Designing a Helical Minibinder for an HPF/RaiA Family Protein

The target is an HPF/RaiA family ribosome-associated protein from Hydrogenophaga sp. The site spans exposed strands, an adjoining loop and a neighbouring helix, mixing charged and hydrophobic side chains.

Target sequence: MKVNFARWGFSDWDTPQNEDSTMKIQVNTDAHIDGHEQLSEGVTRTVSHVLKRFQDHVTRVEVHLSDLNGEKGGQPDKRCVMEARLEGRQPVAATDVAGSLDQAVRGAVEKLARLIDSQLGRASSNERSPVKPTAD

Starting binder, 82 residues: SDIIDRIQEFAETAKNHEEVRPVADRALDILEEYEEAPEEAKEEYKEDVKSHLEVFLIRLERAGDPELKEDLKTYKRLFARL

Here is the predicted structure of the unmutated complex.
């Protein structure tokens, strides 16, 4: 057991994830996707860039890439699923499917950005599409 | 729907498994929001539902819980029909 005054003086470990100065981005690939390390670096750059304006609110993004090879005889066959964890709010998720991994990543992160923007502006969000049944 | 009801039942069972409980809870929350949404808003919620259910599927496969193995096979078929 350690002396407990060190625990008192350090809030870095106990502090919300926003103090890490950047969102954490985890990239997972299907076993059939080659070049995981280079691909992961490119995906991380893309996600960081698109979500930069939300970096004080987004603590973590998990990215899942898969190749749907054989699902159709043609395109599109690359899938990207993303989940963003937001400080103090429920996570949001988005998916895109495209003919290349880059396109699927960009499509998914653009959808995710719109969802994050909506969540952060949604103090009254249950009222966004209120009304047609009640307007009768 | 019948598919949504069956997915809800699976998520309720999955909550008993700590490794996947947070994503199961999230799936149940989003399905509840979908069911409570006004009819005109439901189409907008469907994409949100599908994405969260896909995260749930991914987390279940990653967890590899042998007690959920057969239920996961069923869930994959239900999800494909959404």
């Amino acid at each position: 057991m350690k002396v407990n005054f060190a625990r008192w003086g350090f809030s870095d470990w106990d502090t919300p994830q926003n103090e890490d100065s950047t969102m954490k981005i985890q990239v997972n690939t299907d076993a059939h996707i080659d070049g995981h390390e280079q691909l992961s670096e490119g995906v991380t750059r893309t996600v960081s860039h698109v979500l930069k304006r939300f970096q004080d609110h987004v603590t973590r993004v998990e990215v899942h890439l898969s190749d749907l090879n054989g699902e159709k005889g043609g395109q599109p066959d690359k899938r990207c699923v993303m989940e963003a964890r937001l400080e103090g709010r429920q996570p949001v998720a988005a998916t895109d499917v495209a003919g290349s991994l880059d396109q699927a990543v960009r499509g998914a992160v653009e959808k995710l950005a719109r969802l994050i923007d909506s969540q952060l502006g949604r103090a009254s969000s249950n009222e966004r599409s209120p009304v047609k049944p009640t307007a009768d | 729907s019948d598919i949504i009801d069956r997915i809800q039942e699976f998520a309720e069972t999955a909550k008993n498994h700590e490794e996947v409980r947070p994503v199961a809870d999230r799936a149940l929350d989003i399905l509840e929001e979908y069911e409570e949404a006004p009819e005109e808003a439901k189409e907008e919620y469907k994409e949100d539902v599908k994405s969260h259910l896909e995260v749930f599927l991914i987390r279940l496969e990653r967890a590899g819980d042998p007690e959920l193995k057969e239920d996961l096979k069923t869930y994959k078929r239900l999800f494909a029909r959404l």

Every structure and binding outcome here is computed, and none is measured. Each variant is compared with the parent sequence, the best design up to that point. All mutations are in the binder: positions 26 and 29 lie in its second helix, and the others in its third.

Variant 1. What happens with Glu40Met, Glu44Tyr and Glu54Trp? Only Glu54 engages the target, lying against Arg79 and Val81, with a salt bridge to Arg79 and a hydrogen bond to Thr95. Prediction: the modelled interface deteriorates sharply, leaving no reliable pose. Tryptophan may be too bulky here, but the three mutations cannot be judged separately.

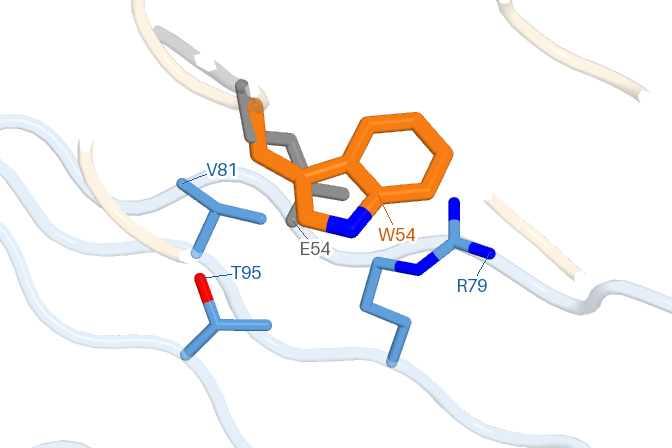
Glu54Trp beside target Arg79, Val81 and Thr95, with the old side chain gray, the new one orange and target residues blue. Dashes in these pictures mark polar contacts in a single prediction; the text follows the consensus of the predictions, so the two can differ.

Variant 2. Asp29 hydrogen-bonds to target Gln90, while Ala41 has no steady contact. What do Asp29Glu and Ala41Gly do? Prediction: predicted binding is essentially unchanged, and the parent stays. Glu29 only grazes Gln90 and Gly41 remains uninvolved, suggesting that the hydrogen bond contributes little.

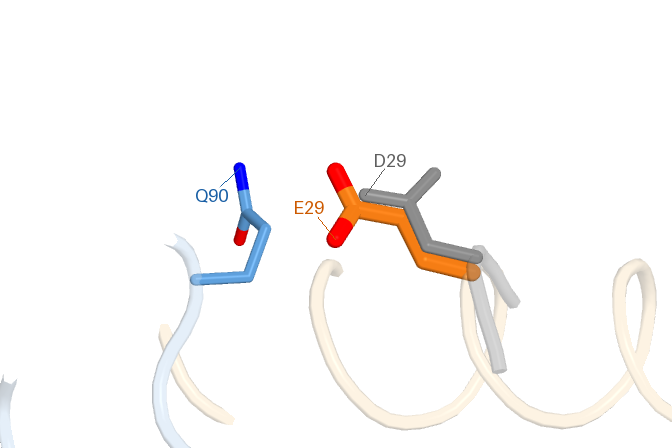
Asp29Glu near target Gln90.

Variant 3. How do Glu40Arg, Glu54Asp and Arg62Lys fare? Glu40 is off the interface, Glu54 pairs with target Arg79, and binder Arg62 forms a salt bridge with target Glu62. Prediction: modelled binding holds about level, so the parent is kept. Asp54 preserves the links to target Arg79, Val81 and Thr95, and Arg40 stays clear. Lys62 loses the salt bridge and merely brushes target Gln26 and Asn28, so that bridge seems dispensable.

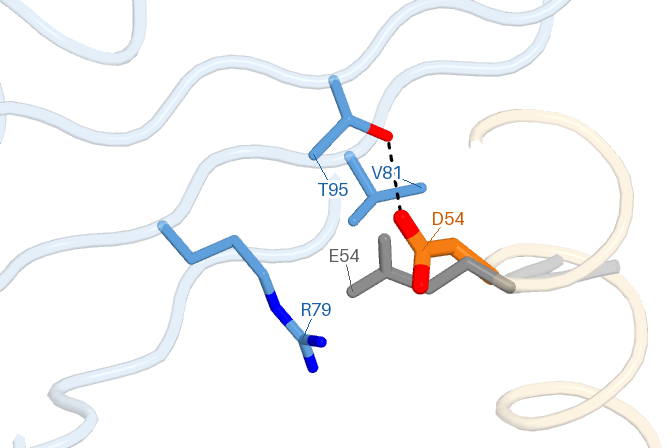
Glu54Asp with target Arg79, Val81 and Thr95.

Variant 4. Arg59 forms salt bridges with target Glu62 and Glu83, close to the like charge of target Arg85. What follows from Arg59Pro? Prediction: the mutation is predicted to impair binding severely, and no dependable pose emerges. Proline removes the charge and cannot donate a helical backbone hydrogen bond, so both the bridges and the helix may suffer.

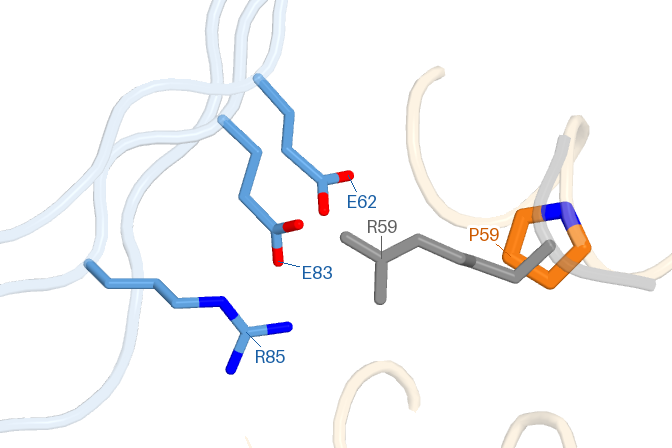
Arg59Pro with target Glu62, Glu83 and Arg85.

Variant 5. Arg26 rests against target Gln90 and Pro91 and hydrogen-bonds to the Pro91 backbone. What is the effect of Arg26Gln? Prediction: predicted binding is reduced, and the binder's placement becomes uncertain. Glutamine can donate hydrogen bonds, but it is shorter and neutral, and probably grips this loop less well.

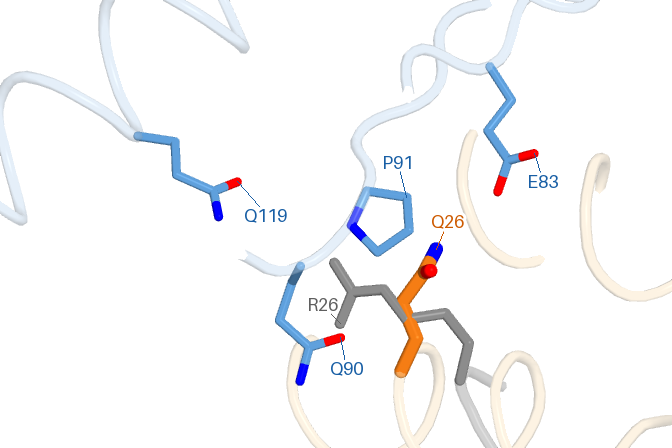
Arg26Gln near target Glu83, Gln90, Pro91 and Gln119.

Variant 6. What if Asp48Asn and Glu54Gln replace two acids with their amides? Asp48 skims target Ala93 and Leu115, while Glu54 meets Arg79, Val81 and Thr95. Prediction: the pair is predicted to improve binding and becomes the parent sequence. Asn48 keeps the same light contacts. Gln54 still lies against Arg79 and Val81, but without the salt bridge or the Thr95 hydrogen bond. The contacts do not explain the gain; neutral groups may be easier to bury near hydrophobic residues, and either mutation could be responsible.

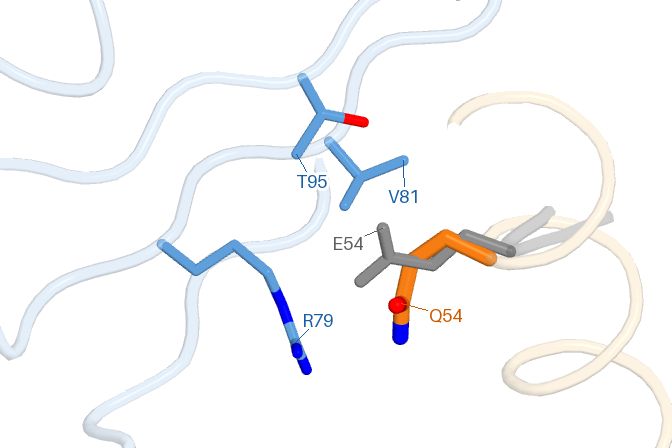
Glu54Gln with target Arg79, Val81 and Thr95.

Variant 7. Arg26 still holds target Gln90 and Pro91. How does Arg26Thr compare? Prediction: the modelled interface deteriorates. Thr26 touches Pro91, as binder His52 now does, but the Gln90 contact and backbone hydrogen bond are gone. Threonine probably lacks the reach to replace them.

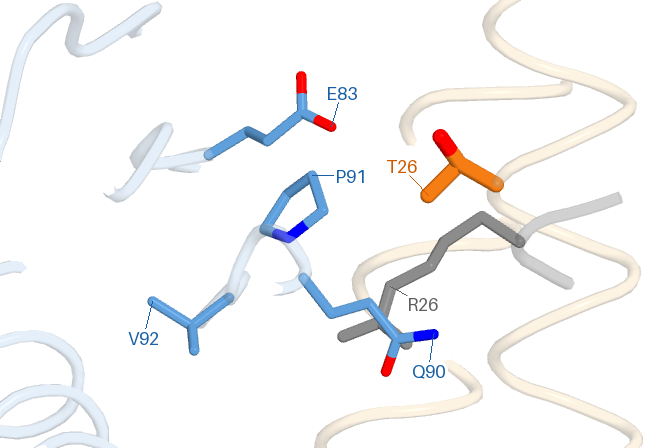
Arg26Thr near target Glu83, Gln90, Pro91 and Val92.

Variant 8. Arg26 holds the target loop, Asn48 lightly touches target Ala93 and Leu115, and Arg62 pairs with target Glu62. What comes of Arg26Ser, Asn48Lys and Arg62Pro? Prediction: predicted binding is greatly reduced, with no trustworthy pose. A lost loop contact, a charge beside hydrophobic residues and a proline in the helix could each contribute.

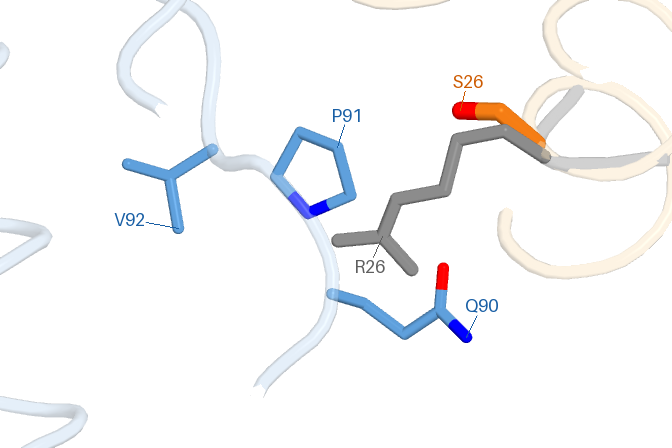
Arg26Ser near target Gln90, Pro91 and Val92, with the variant superimposed on the parent's pose.

Variant 9. What about Glu47Leu, His52Tyr and Arg59Leu? Glu47 has no steady partner, His52 lies against target Val92 and Ala93 and hydrogen-bonds to the Ala93 backbone, and Arg59 bridges target Glu62 and Glu83. Prediction: the set is predicted to diminish binding drastically, and the binder cannot be placed with confidence. Like proline, leucine cannot pair with the target's acids, and tyrosine may not fit where histidine does. Neither explanation is tested alone.

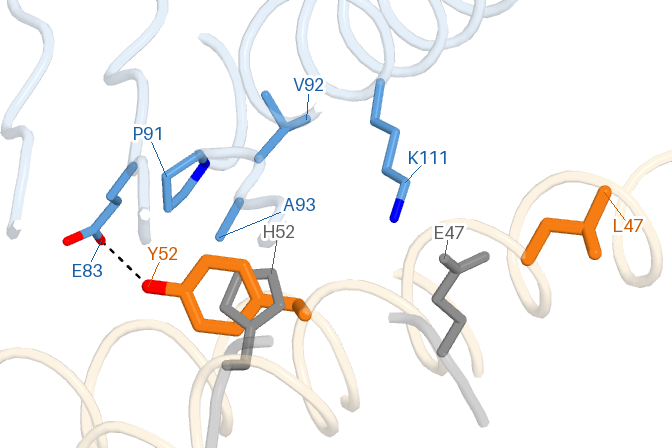
His52Tyr and Glu47Leu near target Glu83, Pro91, Val92, Ala93 and Lys111.

Variant 10. Arg26 meets the target loop, Val55 touches target Glu83, and Ile58 sits against target His64 and Val81. Where do Arg26Gly, Val55Ala and Ile58Leu lead? Prediction: the modelled interface deteriorates badly, with no settled arrangement. Glycine and alanine remove contact surface, while leucine reshapes it, so packing may weaken in several places.

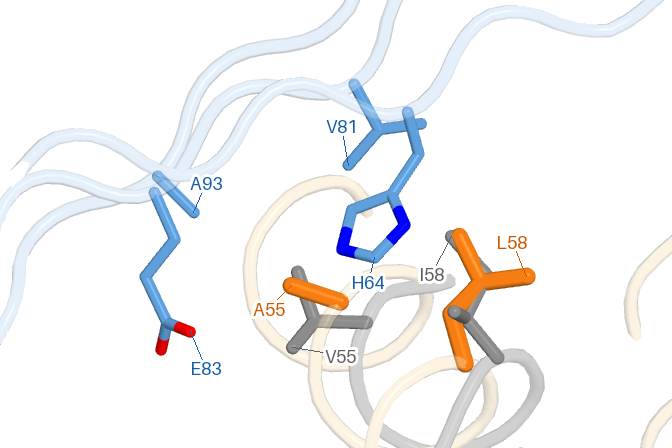
Ile58Leu and Val55Ala near target His64, Val81, Glu83 and Ala93.

Variant 11. Glu47 lacks a steady contact, and Gln54 lies against target Arg79 and Val81. What do Glu47Ile and Gln54Glu bring? Prediction: predicted binding is steeply reduced, and no credible pose remains. The starting binder docks with Glu54, so its return alone is an unlikely explanation. Isoleucine at 47, or the combination, may be at fault.

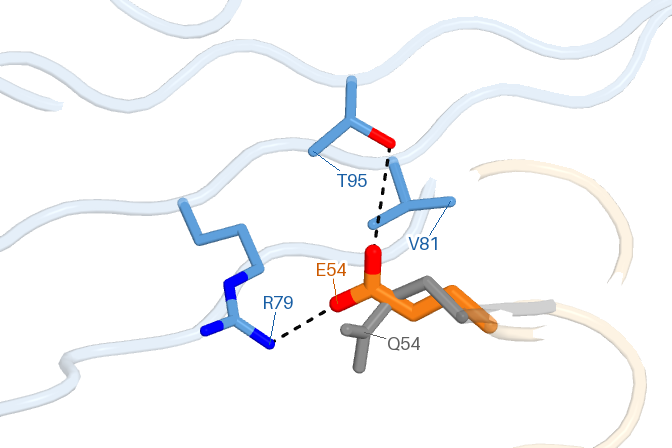
Gln54Glu with target Arg79, Val81 and Thr95.

Variant 12. What results from Arg26Met and Ile58Lys, given that Arg26 meets target Gln90 and Pro91 and Ile58 covers target His64 and Val81? Prediction: these mutations are predicted to impair binding heavily, leaving the pose unresolved. Methionine is long but lacks arginine's hydrogen-bond donors, and lysine would bring a charge against Val81. Either could be costly.

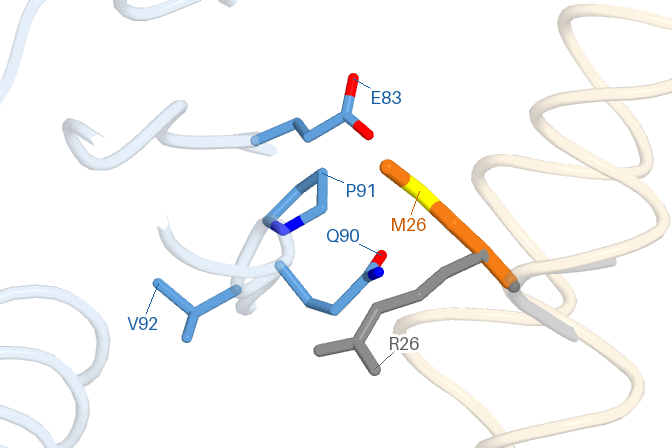
Arg26Met near target Glu83, Gln90, Pro91 and Val92, with the variant overlaid on the parent's pose.

Variant 13. Glu47 still has no steady contact with the target. What does Glu47His do? Prediction: it is predicted to diminish binding. His47 finds no partner either. Binder Arg26 and Asp29 gain hydrogen bonds to target Gln90, while Gln54 loses contact with target Arg79. These indirect changes offer no clear explanation.

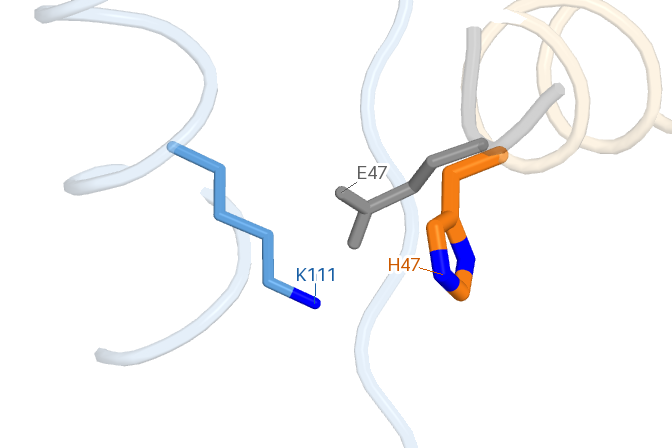
Glu47His near target Lys111.

Variant 14. Arg26 holds the target loop, Glu47 is unpaired, and Arg62 bridges to target Glu62. How do Arg26His, Glu47Thr and Arg62Val perform? Prediction: predicted binding is much reduced, without a convincing pose. Losing Arg26 is a plausible cause, given the single mutations there, though threonine and valine are also poor helix formers.

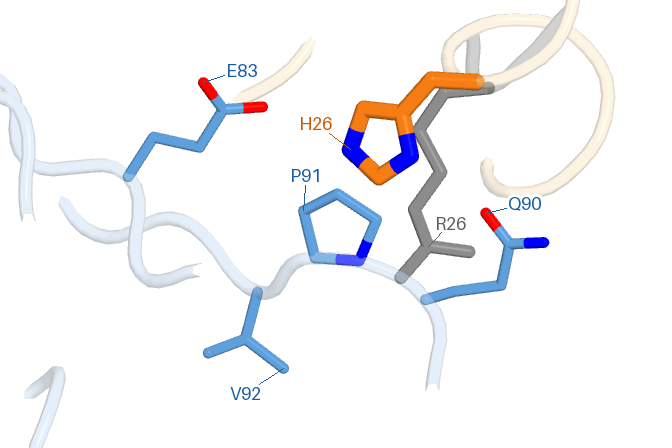
Arg26His near target Glu83, Gln90, Pro91 and Val92, with the variant placed on the parent's pose.

Variant 15. In this parent, Asp29 has no steady target contact. What follows from Asp29Asn? Prediction: the modelled interface deteriorates. Asn29 makes no lasting contact either, so the contacts leave the result unexplained.

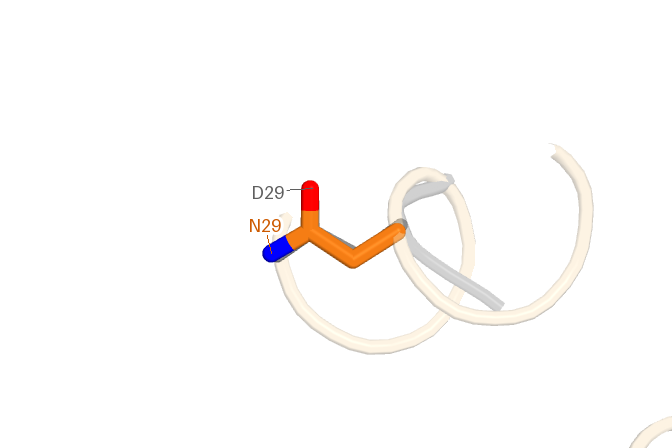
Asp29Asn, with no target residue near enough to draw.

Variant 16. Glu39 and Glu44 make no steady contacts, and Val55 touches target Glu83. What happens with Glu39Gly, Glu44Met and Val55Leu? Prediction: together they are predicted to boost binding, and this variant becomes the parent sequence. Met44 settles against Arg114 and Leu115 on the target helix, Leu55 reaches His64 and Val81 as well as Glu83, and Gly39 stays clear. The pose shifts, and Asn48 gains a hydrogen bond to the target Ala93 backbone. Meanwhile, Arg26 loses its packing with target Pro91, His52 its contact with target Val92, and Arg62 its salt bridge. Added hydrophobic packing probably outweighs these losses, though no single mutation can be credited.

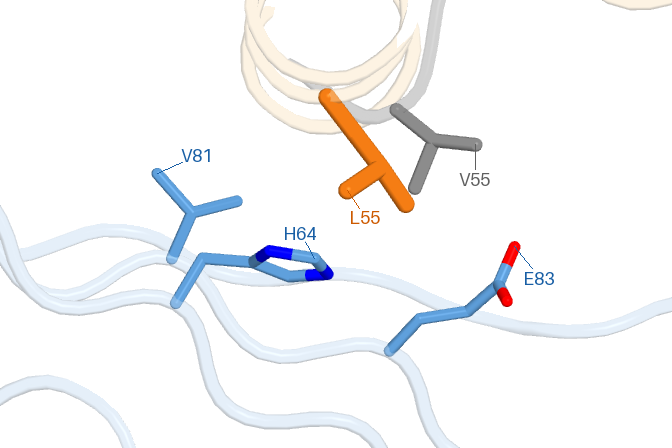
Val55Leu with target His64, Val81 and Glu83, with the earlier binder superimposed on the variant's pose.

Variant 17. Glu47 now brushes target Ala93, Thr95 and Lys111. What does Glu47His do in this parent? Prediction: predicted binding is improved, and the mutation is kept. His47 nestles against target Ala94, Thr95 and Lys111 and hydrogen-bonds to the Thr95 backbone, while His52 regains target Val92. The same mutation is unfavorable in variant 13, so the shifted pose probably brings the ring within reach of the strand.

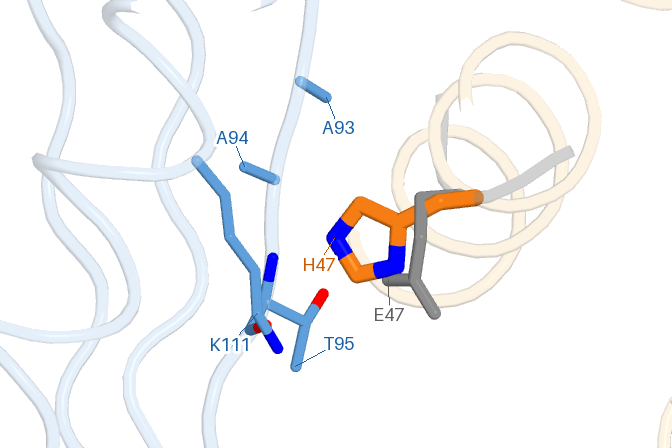
Glu47His with target Ala93, Ala94, Thr95 and Lys111.

The best design overall is variant 17, carrying Glu39Gly, Glu44Met, Glu47His, Asp48Asn, Glu54Gln and Val55Leu. Its predicted binding is far better than the starting binder's, and its interface is modelled with confidence.

Final sequence: SDIIDRIQEFAETAKNHEEVRPVADRALDILEEYEEAPGEAKEMYKHNVKSHLQLFLIRLERAGDPELKEDLKTYKRLFARL

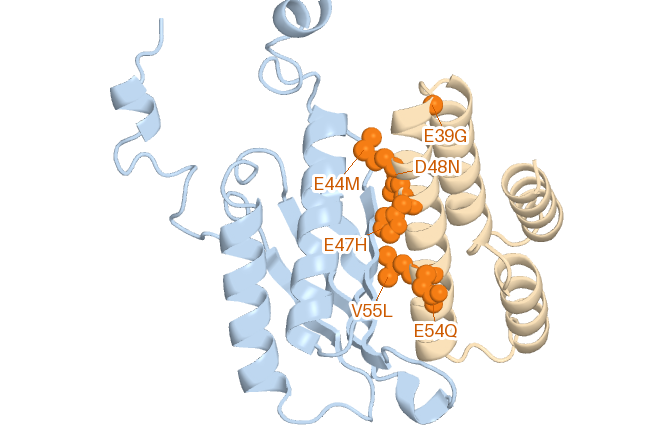
The final complex, with the target pale blue, the binder pale orange and side chains that differ from the start as orange spheres.

What does this target want? The predictions favor a helix whose polar side chains hydrogen-bond to the target backbone from Pro91 to Thr95: binder His52 to Pro91, Asn48 to Ala93, and His47 and Ser51 to Thr95. They favor hydrophobic packing on either side, with binder Met44 against target Leu115 and Ser118, and binder Leu55 and Ile58 over target His64 and Val81. Binder Arg59 supplies a positive charge for target Glu62 and Glu83, and binder Arg26 supplies a long hydrogen-bond donor for the loop at Gln90 and Pro91. Neutral Gln54 suffices beside target Arg79, and the salt bridges from binder positions 54 and 62 appear optional.

The predictions argue against replacing Arg26 or Arg59 and against proline in the contacting helix. More tentatively, since these mutations come in groups, they disfavor large aromatics at binder positions 52 and 54 and lysine at 48 or 58. They favor histidine at 47 only in the pose that lets it reach the target strand.